The target is the ATP-dependent Clp protease adapter protein ClpS.

Target sequence: MGAAGRESEGAVVSEKKKQTKRPSMYKVLLHNDDYTTMDFVVMVLETIFQKSVEEATLIMLNVHEQGRGVAGIYPRDVAETKVIMVSDLARKNEYPLRCSFEKT

Starting nanobody, numbered sequentially along the chain: DVQLQESGGGSVQAGGSLTLSCTASGLTSRYHVLGWYRQAPGKERELIATIWSPLLAIYKDSVQGRFIITRDNTGDNTKSTVTLQMNRLKPEDTAVYYCNTYNVLRGEDTWGQGTRVTVSS

Backbone model:
């Protein structure tokens, strides 16, 4: 920690700040419910998250079995956009599918 | 810009069949989900079938097992033909039917002009 703990040093502080300037990444999560069909979850994953049918099926099974599944990992603004896209498509199809994001 | 051309409506006796067709052009993105809506007299427009890929179609319960949506893409996916095969039609299926595209990225709908289906008892 010695030299790394000296954030007042210009070069060391700059290097740590450059490392901390990497964009924060967020998991986008789909949540299980009793009304949304498995086929709809696959469609969401293929269209919005650009998953293959095989990968979308695996994520869908995780949502069903674990209560939630990770649909993708993105910078915050992209993750927020993905949540909105899922919400709009789900409500258009009259499903209560819930989507959220959280920091990794 | 997406353009929609619908056809295939008309009158039929209960128990009969009709096929609706919709040609969608200007599809330059994989984000377009296609579907059929209907609006019965005095009712709100309702989604009855949606399709993303030829293998992935979703139906409202009231038409499940009777209606079949299919999608056939041509010309490097700049043009799609979407059909709705409607079997065992009931008077309750009388409505104006609308072809729809939804761009999930932009949150934008494009609508056909509608085609009337009348099912007499």
């Amino acid at each position: 920690m010695g030299a790394a703990g000296r954030e007042s040093e210009g070069a060391v502080v700059s290097e740590k700040k450059k490392q901390t300037k990497r964009p924060s990444m967020y998991k986008v999560l789909l949540h299980n419910d009793d009304y949304t069909t498995m086929d709809f979850v696959v469609m969401v994953l293929e269209t919005i998250f650009q998953k293959s049918v095989e990968e979308a099926t695996l994520i869908m099974l995780n949502v069903h079995e674990q209560g939630r599944g990770v649909a993708g990992i993105y910078p915050r603004d992209v993750a927020e956009t993905k949540v909105i896209m899922v919400s709009d498509l789900a409500r258009k199809n009259e499903y209560p599918l819930r989507c959220s994001f959280e920091k990794t | 810009d997406v353009q929609l051309q619908e056809s295939g409506g008309g009158s039929v006796q209960a128990g009969g069949s009709l096929t609706l067709s919709c040609t969608a052009s200007g599809l330059t993105s994989r984000y377009h989900v296609l579907g059929w809506y209907r609006q019965a007299p005095g009712k709100e427009r309702e989604l009855i079938a949606t399709i993303w890929s030829p293998l992935l179609a979703i139906y409202k319960d009231s038409v499940q097992g009777r209606f079949i949506i299919t999608r056939d893409n041509t010309g490097d996916n700049t043009k799609s033909t979407v059909t709705l095969q409607m079997n065992r039609l009931k008077p309750e299926d009388t409505a104006v039917y609308y072809c729809n595209t939804y761009n999930v990225l932009r949150g934008e709908d494009t609508w056909g002009q509608g085609t009337r289906v009348t099912v007499s008892s």

The structures and binding effects described here may be plausible, but all are computed predictions, and none has been measured.

Would changing the binder's valine 33 to isoleucine be a gain or a loss for binding? A large predicted loss. Val33, in the CDR1 loop, only grazes the target's Met43 and Thr47, and with isoleucine the nanobody can no longer be placed reliably on ClpS. Isoleucine is just one carbon larger, which suggests there is little room to spare here.

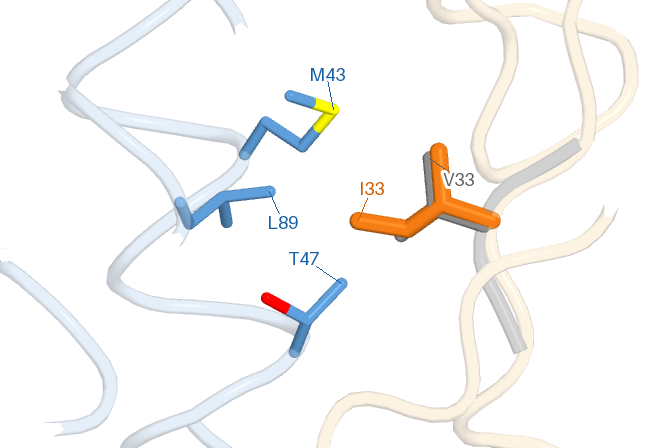
Valine 33 to isoleucine, overlaid on the earlier pose, with the old side chain in gray, the new one in orange and the target's Met43, Thr47 and Leu89 in blue. These views use one predicted model apiece and draw its polar contacts as dashes; a bond that most other predictions lack is treated as absent in the text.

How does changing aspartate 109 to tyrosine, in the binder's CDR3, affect binding? It is predicted to erode binding badly. Asp109 forms a salt bridge with the target's Lys92, whereas the tyrosine candidate has no dependable binding geometry. A neutral ring probably cannot stand in for the negative charge that pairs with this lysine.

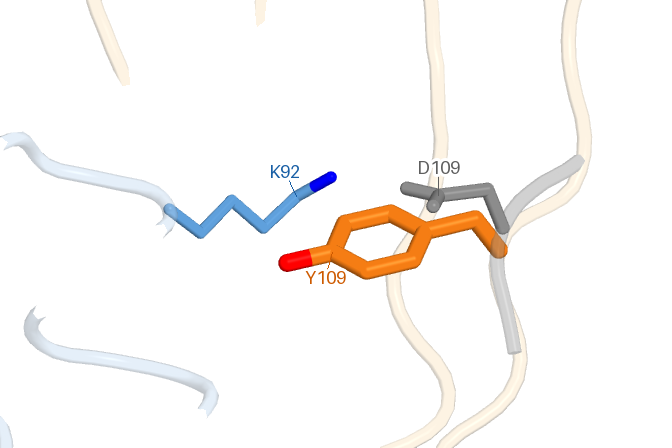
Aspartate 109 to tyrosine, overlaid on the earlier pose beside the target's Lys92.

Does changing threonine 50 to serine, in CDR2, reduce the binder's predicted affinity? Yes, it reduces it. Thr50 lightly touches the target's Met43 and Asn93, and serine makes a hydrogen bond to Asn93. The new bond is not enough, perhaps because threonine's methyl group helps fill space or steady the local structure.

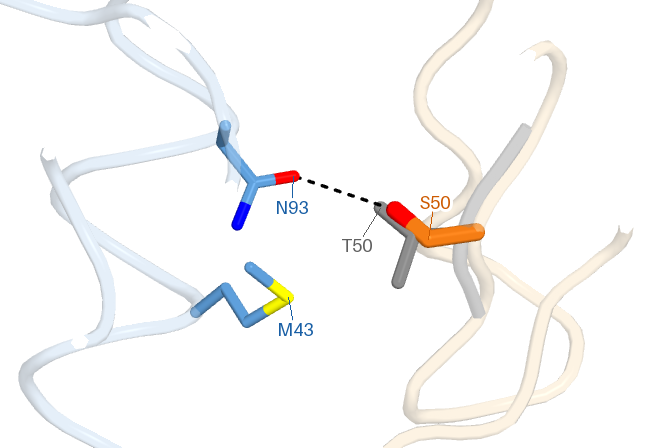
Threonine 50 to serine, with the target's Met43 and Asn93.

Is changing leucine 56 to asparagine, also in CDR2, a gain or a loss? Neither one: predicted binding is about the same. Leu56 rests against the target's Asp39, Val42 and Met43, while asparagine only brushes Glu46. Meanwhile, the binder's Trp52 gains a hydrogen bond to Glu46 and its Ile58 settles against Asp39, which may offset the lost packing. The starting nanobody remains the best design so far.

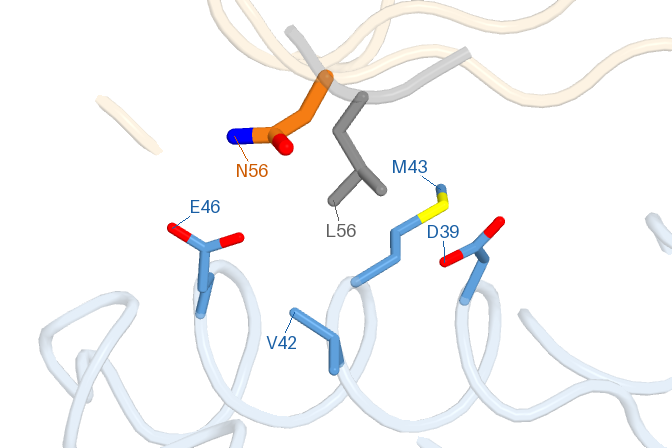
Leucine 56 to asparagine, with the target's Asp39, Val42, Met43 and Glu46.

What does changing the binder's valine 33 to tyrosine do to binding? It sharply weakens predicted binding. Valine's light contact with the target's Met43 and Thr47 gives way to a complex too uncertain to interpret. Both isoleucine and tyrosine add bulk, so crowding against this target helix is a reasonable explanation for both results.

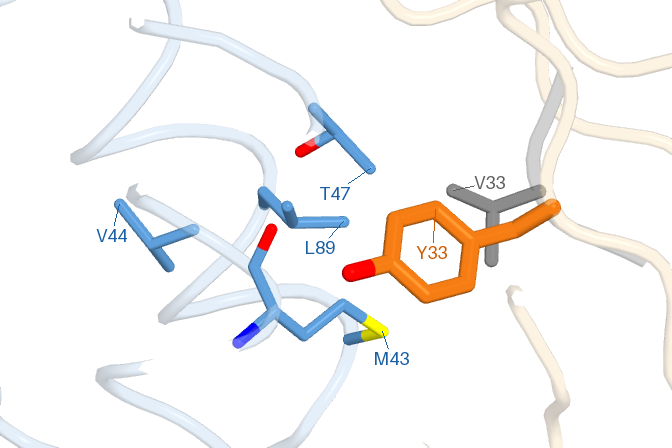
Valine 33 to tyrosine, overlaid on the earlier pose near the target's Met43, Val44, Thr47 and Leu89.

Does changing tyrosine 102 to glutamine, in CDR3, lower the binder's affinity? Yes, the predicted drop is large. Tyr102 lies against the target's Leu89 and Lys92, and with glutamine no trustworthy arrangement emerges. An aromatic ring offers a broad face to leucine and to the hydrocarbon stem of lysine, which a flexible, polar glutamine probably cannot match.

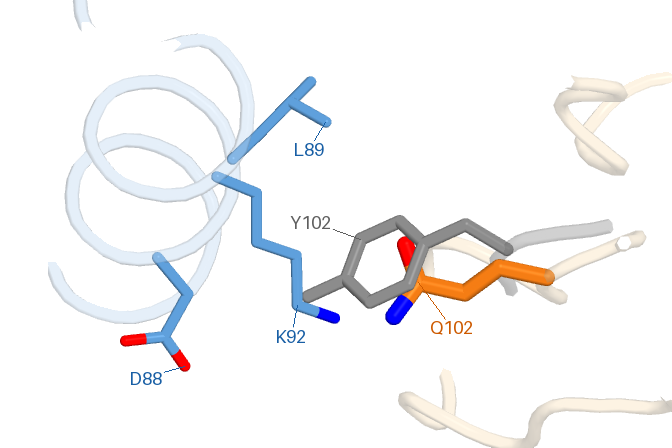
Tyrosine 102 to glutamine, with the target's Asp88, Leu89 and Lys92.

Would changing arginine 30 to asparagine, in CDR1, count as a gain or a loss? A predicted gain, and this candidate becomes the best design so far. Both side chains only skim the target's Gln50. Elsewhere, the binder's Trp52 gains a hydrogen bond to the target's Glu46, and its Tyr31 loses one to Gln50 while still leaning on that residue. The shorter, neutral side chain may let the loops settle differently, but the contacts at position 30 do not explain the gain.

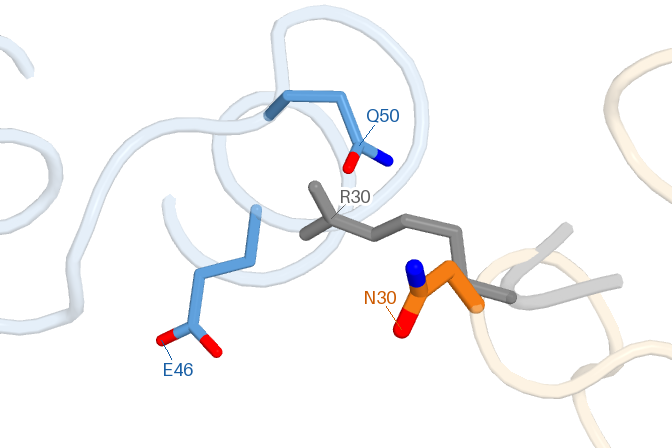
Arginine 30 to asparagine, with the target's Glu46 and Gln50.

With Asn30 carried forward, how does binding respond to changing the binder's tyrosine 31 to tryptophan and valine 104 to threonine? It is predicted to suffer greatly. Trp31 lies against the target's Gln50, as tyrosine does. In CDR3, Val104 nestles against the target's Thr47, Ile48 and Leu89, but threonine keeps only Leu89. The binder's Thr50 gains a hydrogen bond to the target's Asn93 without rescuing the candidate. A hydroxyl group in a largely hydrophobic patch is a plausible culprit, though the larger ring at position 31 could also contribute.

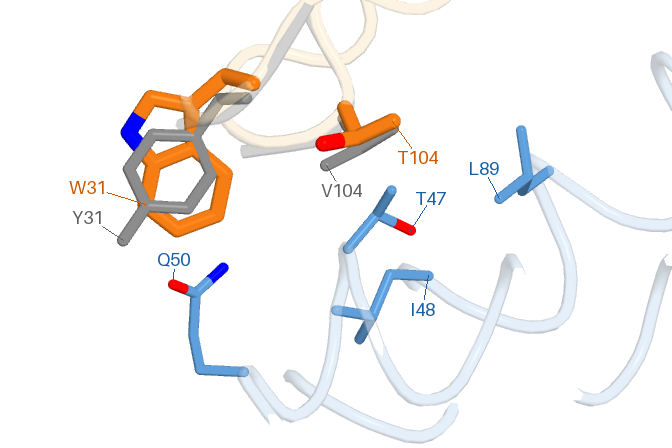
Tyrosine 31 to tryptophan and valine 104 to threonine, with the target's Thr47, Ile48, Gln50 and Leu89.

Does changing tryptophan 52 to isoleucine and proline 54 to serine, both in CDR2, reduce the binder's predicted affinity? No, it raises it, and both substitutions join Asn30 in the best design so far. Ile52 covers the same target residues as tryptophan, namely Met43, Glu46 and Thr47, but cannot keep the hydrogen bond to Glu46. Ser54 now supplies one, where proline has no lasting contact. The binder's Ile58 also loses its contact with the target's Tyr95. Dividing packing and hydrogen bonding between two small residues may suit this helix, although neither substitution can be credited alone.

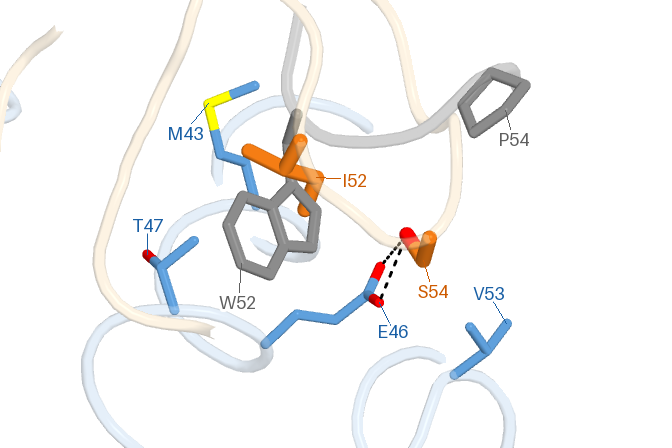
Tryptophan 52 to isoleucine and proline 54 to serine, with the target's Met43, Glu46, Thr47 and Val53.

Is it a gain or a loss to change histidine 32 to asparagine in CDR1? Neither, as predicted binding stays about level. Neither side chain makes sustained contact with ClpS, which fits the lack of effect. The best design so far keeps His32.

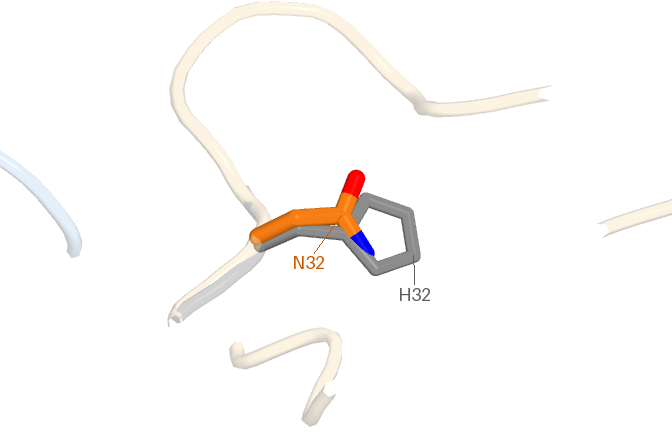
Histidine 32 to asparagine, with no target residue near enough to draw.

How does changing the binder's isoleucine 52 to leucine and leucine 56 to phenylalanine alter binding? It erodes predicted binding severely. Ile52 sits against the target's Met43, Glu46 and Thr47, and Leu56 against Asp39, Val42 and Met43, but the new pair leaves the nanobody's position uncertain. Both replacements are still hydrophobic, so the problem is probably shape: the shifted branch, the bulky ring or both.

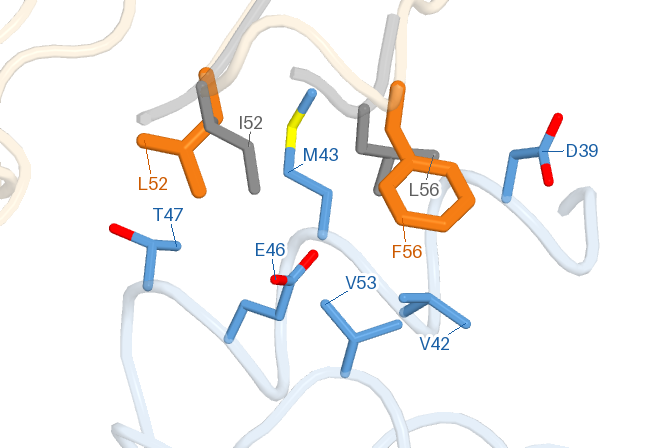
Isoleucine 52 to leucine and leucine 56 to phenylalanine, with the target's Asp39, Val42, Met43, Glu46, Thr47 and Val53.

Does affinity fall on changing the binder's tyrosine 31 to valine and valine 33 to isoleucine? Yes, it is predicted to fall steeply. In the best design so far, Tyr31 leans on the target's Gln50, and Val33 grazes its Met43, Thr47 and Leu89. The candidate yields no convincing complex. Ile33 is damaging by itself in the starting design and could account for this, leaving the effect of Val31 unknown.

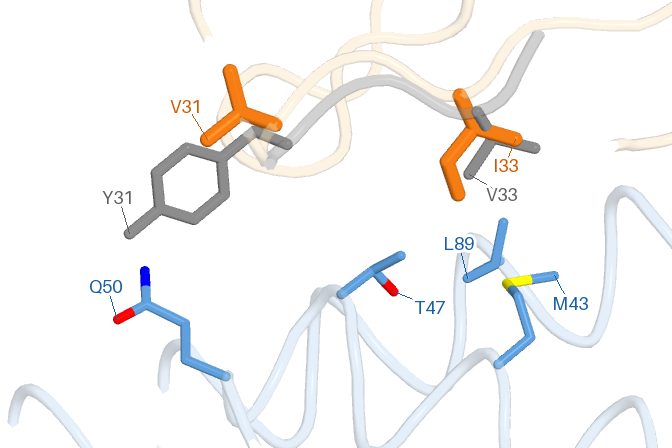
Tyrosine 31 to valine and valine 33 to isoleucine, with the target's Met43, Thr47, Gln50 and Leu89.

Would the binder gain or lose from changing tyrosine 31 to phenylalanine and isoleucine 58 to serine? It is predicted to lose heavily. Tyr31 contacts the target's Gln50, and Ile58, in CDR2, covers the target's Asp39, Phe40 and Met43. After the substitutions, no contacts can be assigned with confidence. Phenylalanine keeps the ring, whereas serine gives up a hydrophobic side chain, so position 58 is the likelier cause, though the two are not tested separately.

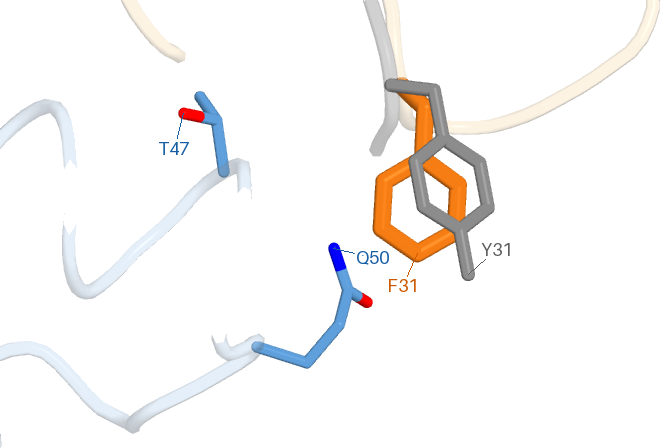
Tyrosine 31 to phenylalanine, overlaid on the earlier pose near the target's Thr47 and Gln50.

What happens on changing the binder's histidine 32 to asparagine and valine 33 to isoleucine? Predicted binding becomes far weaker. His32 has no regular partner on ClpS, Val33 sits lightly against the target's Met43, Thr47 and Leu89, and the altered nanobody finds no clear placement. Since Asn32 alone makes little difference in this same design, the evidence points to Ile33.

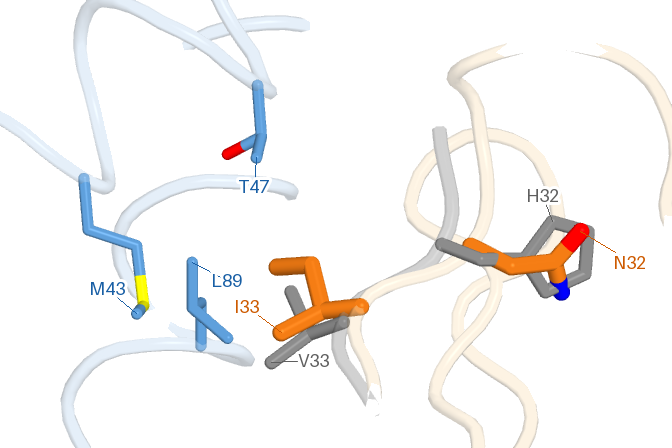
Histidine 32 to asparagine and valine 33 to isoleucine, overlaid on the earlier pose near the target's Met43, Thr47 and Leu89.

Does changing valine 33 to isoleucine together with arginine 106 to threonine reduce the binder's predicted affinity? Yes, by a wide margin. Arg106, in CDR3, makes no persistent contact with the target, while Val33 just reaches its Met43, Thr47 and Leu89. The candidate's binding geometry is unresolved. Crowding by Ile33 would again be enough to explain the result, so it says little about Thr106.

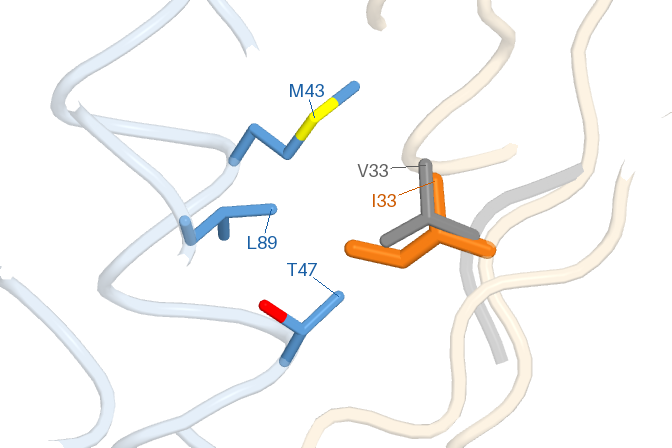
Valine 33 to isoleucine, overlaid on the earlier pose with the target's Met43, Thr47 and Leu89.

Would changing the binder's tyrosine 31 to isoleucine and leucine 105 to alanine be a gain or a loss? A large loss is predicted. Tyr31 rests on the target's Gln50, and Leu105, in CDR3, has a glancing contact with the target's Met85. With the smaller side chains, there is no reliable picture of the complex. Both substitutions remove surface that could pack against ClpS or support the loops, and either may be responsible.

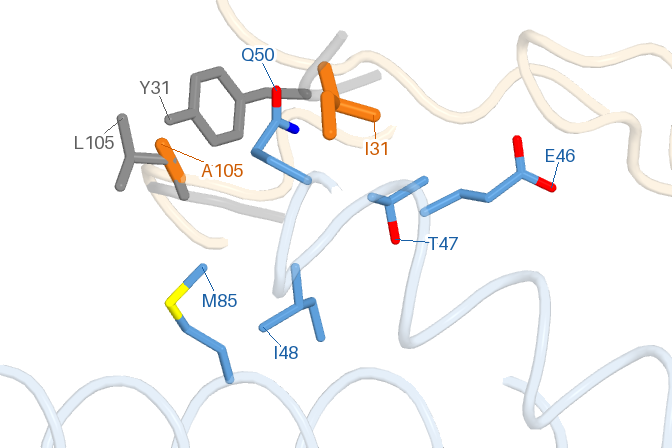
Tyrosine 31 to isoleucine and leucine 105 to alanine, overlaid on the earlier pose near the target's Glu46, Thr47, Ile48, Gln50 and Met85.

How does changing the binder's asparagine 30 to isoleucine and isoleucine 58 to threonine affect binding? It greatly erodes predicted binding. In the best design so far, Asn30 has come to form a hydrogen bond with the target's Gln50, and Ile58 lies over the target's Asp39, Phe40 and Met43. Where the candidate would sit is unclear. Isoleucine's side chain cannot form that bond, and threonine brings polarity to a partly hydrophobic patch, so both substitutions may contribute.

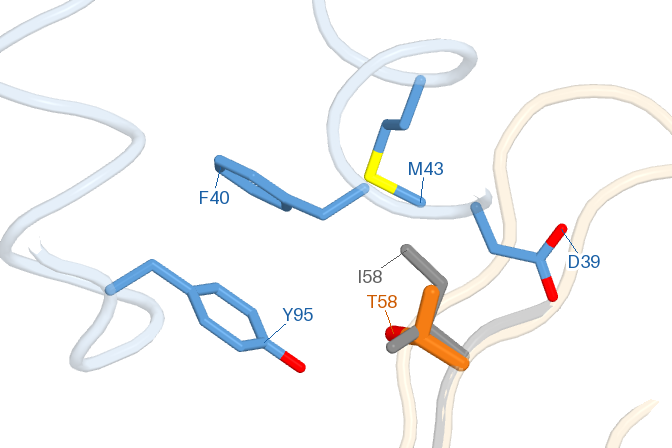
Isoleucine 58 to threonine, overlaid on the earlier pose near the target's Asp39, Phe40, Met43 and Tyr95.

The best design overall carries three substitutions: arginine 30 to asparagine, tryptophan 52 to isoleucine and proline 54 to serine. It is predicted to bind far better than the starting nanobody, and its interface is modelled with confidence.

Final sequence: DVQLQESGGGSVQAGGSLTLSCTASGLTSNYHVLGWYRQAPGKERELIATIISSLLAIYKDSVQGRFIITRDNTGDNTKSTVTLQMNRLKPEDTAVYYCNTYNVLRGEDTWGQGTRVTVSS

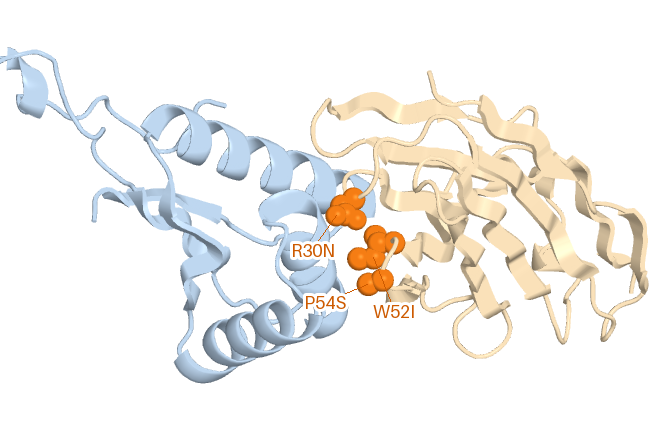
The whole final complex, with ClpS in pale blue, the nanobody in pale orange and the side chains that differ from the start as orange spheres.

Against the ClpS helix running through Asp39 to Ile48, the predictions favor aliphatic side chains of a particular size and shape. The binder's Ile52, Leu56 and Ile58 gather around the target's Met43, and its Val104 spans the target's Thr47, Ile48 and Leu89. Position 56 tolerates asparagine in the starting design, but candidates that make position 58 or 104 polar fare much worse, each alongside a second substitution.

On the target's other contacted helix and the loop after it, the predictions favor an aromatic ring at binder position 102 against Leu89 and Lys92, and a negative charge at position 109 facing Lys92. The binder's framework also takes part, though it is never varied: Tyr37 hydrogen bonds to Lys92, Leu47 rests on Asn93, and Lys60 forms a salt bridge with Glu94. Small polar residues complete the favored interface, with the binder's Ser54 bonding to Glu46 and its Asn30 to Gln50, where Tyr31 also packs. Keeping that tyrosine is the cautious choice, since it is only ever replaced in pairs of substitutions, all with large predicted losses.

The predictions argue most clearly against enlarging the binder's Val33, even by one carbon, and against giving up the ring of Tyr102 or the charge of Asp109. They also prefer threonine to serine at position 50. On this surface, a light contact need not mean spare room, and an added hydrogen bond need not improve predicted binding.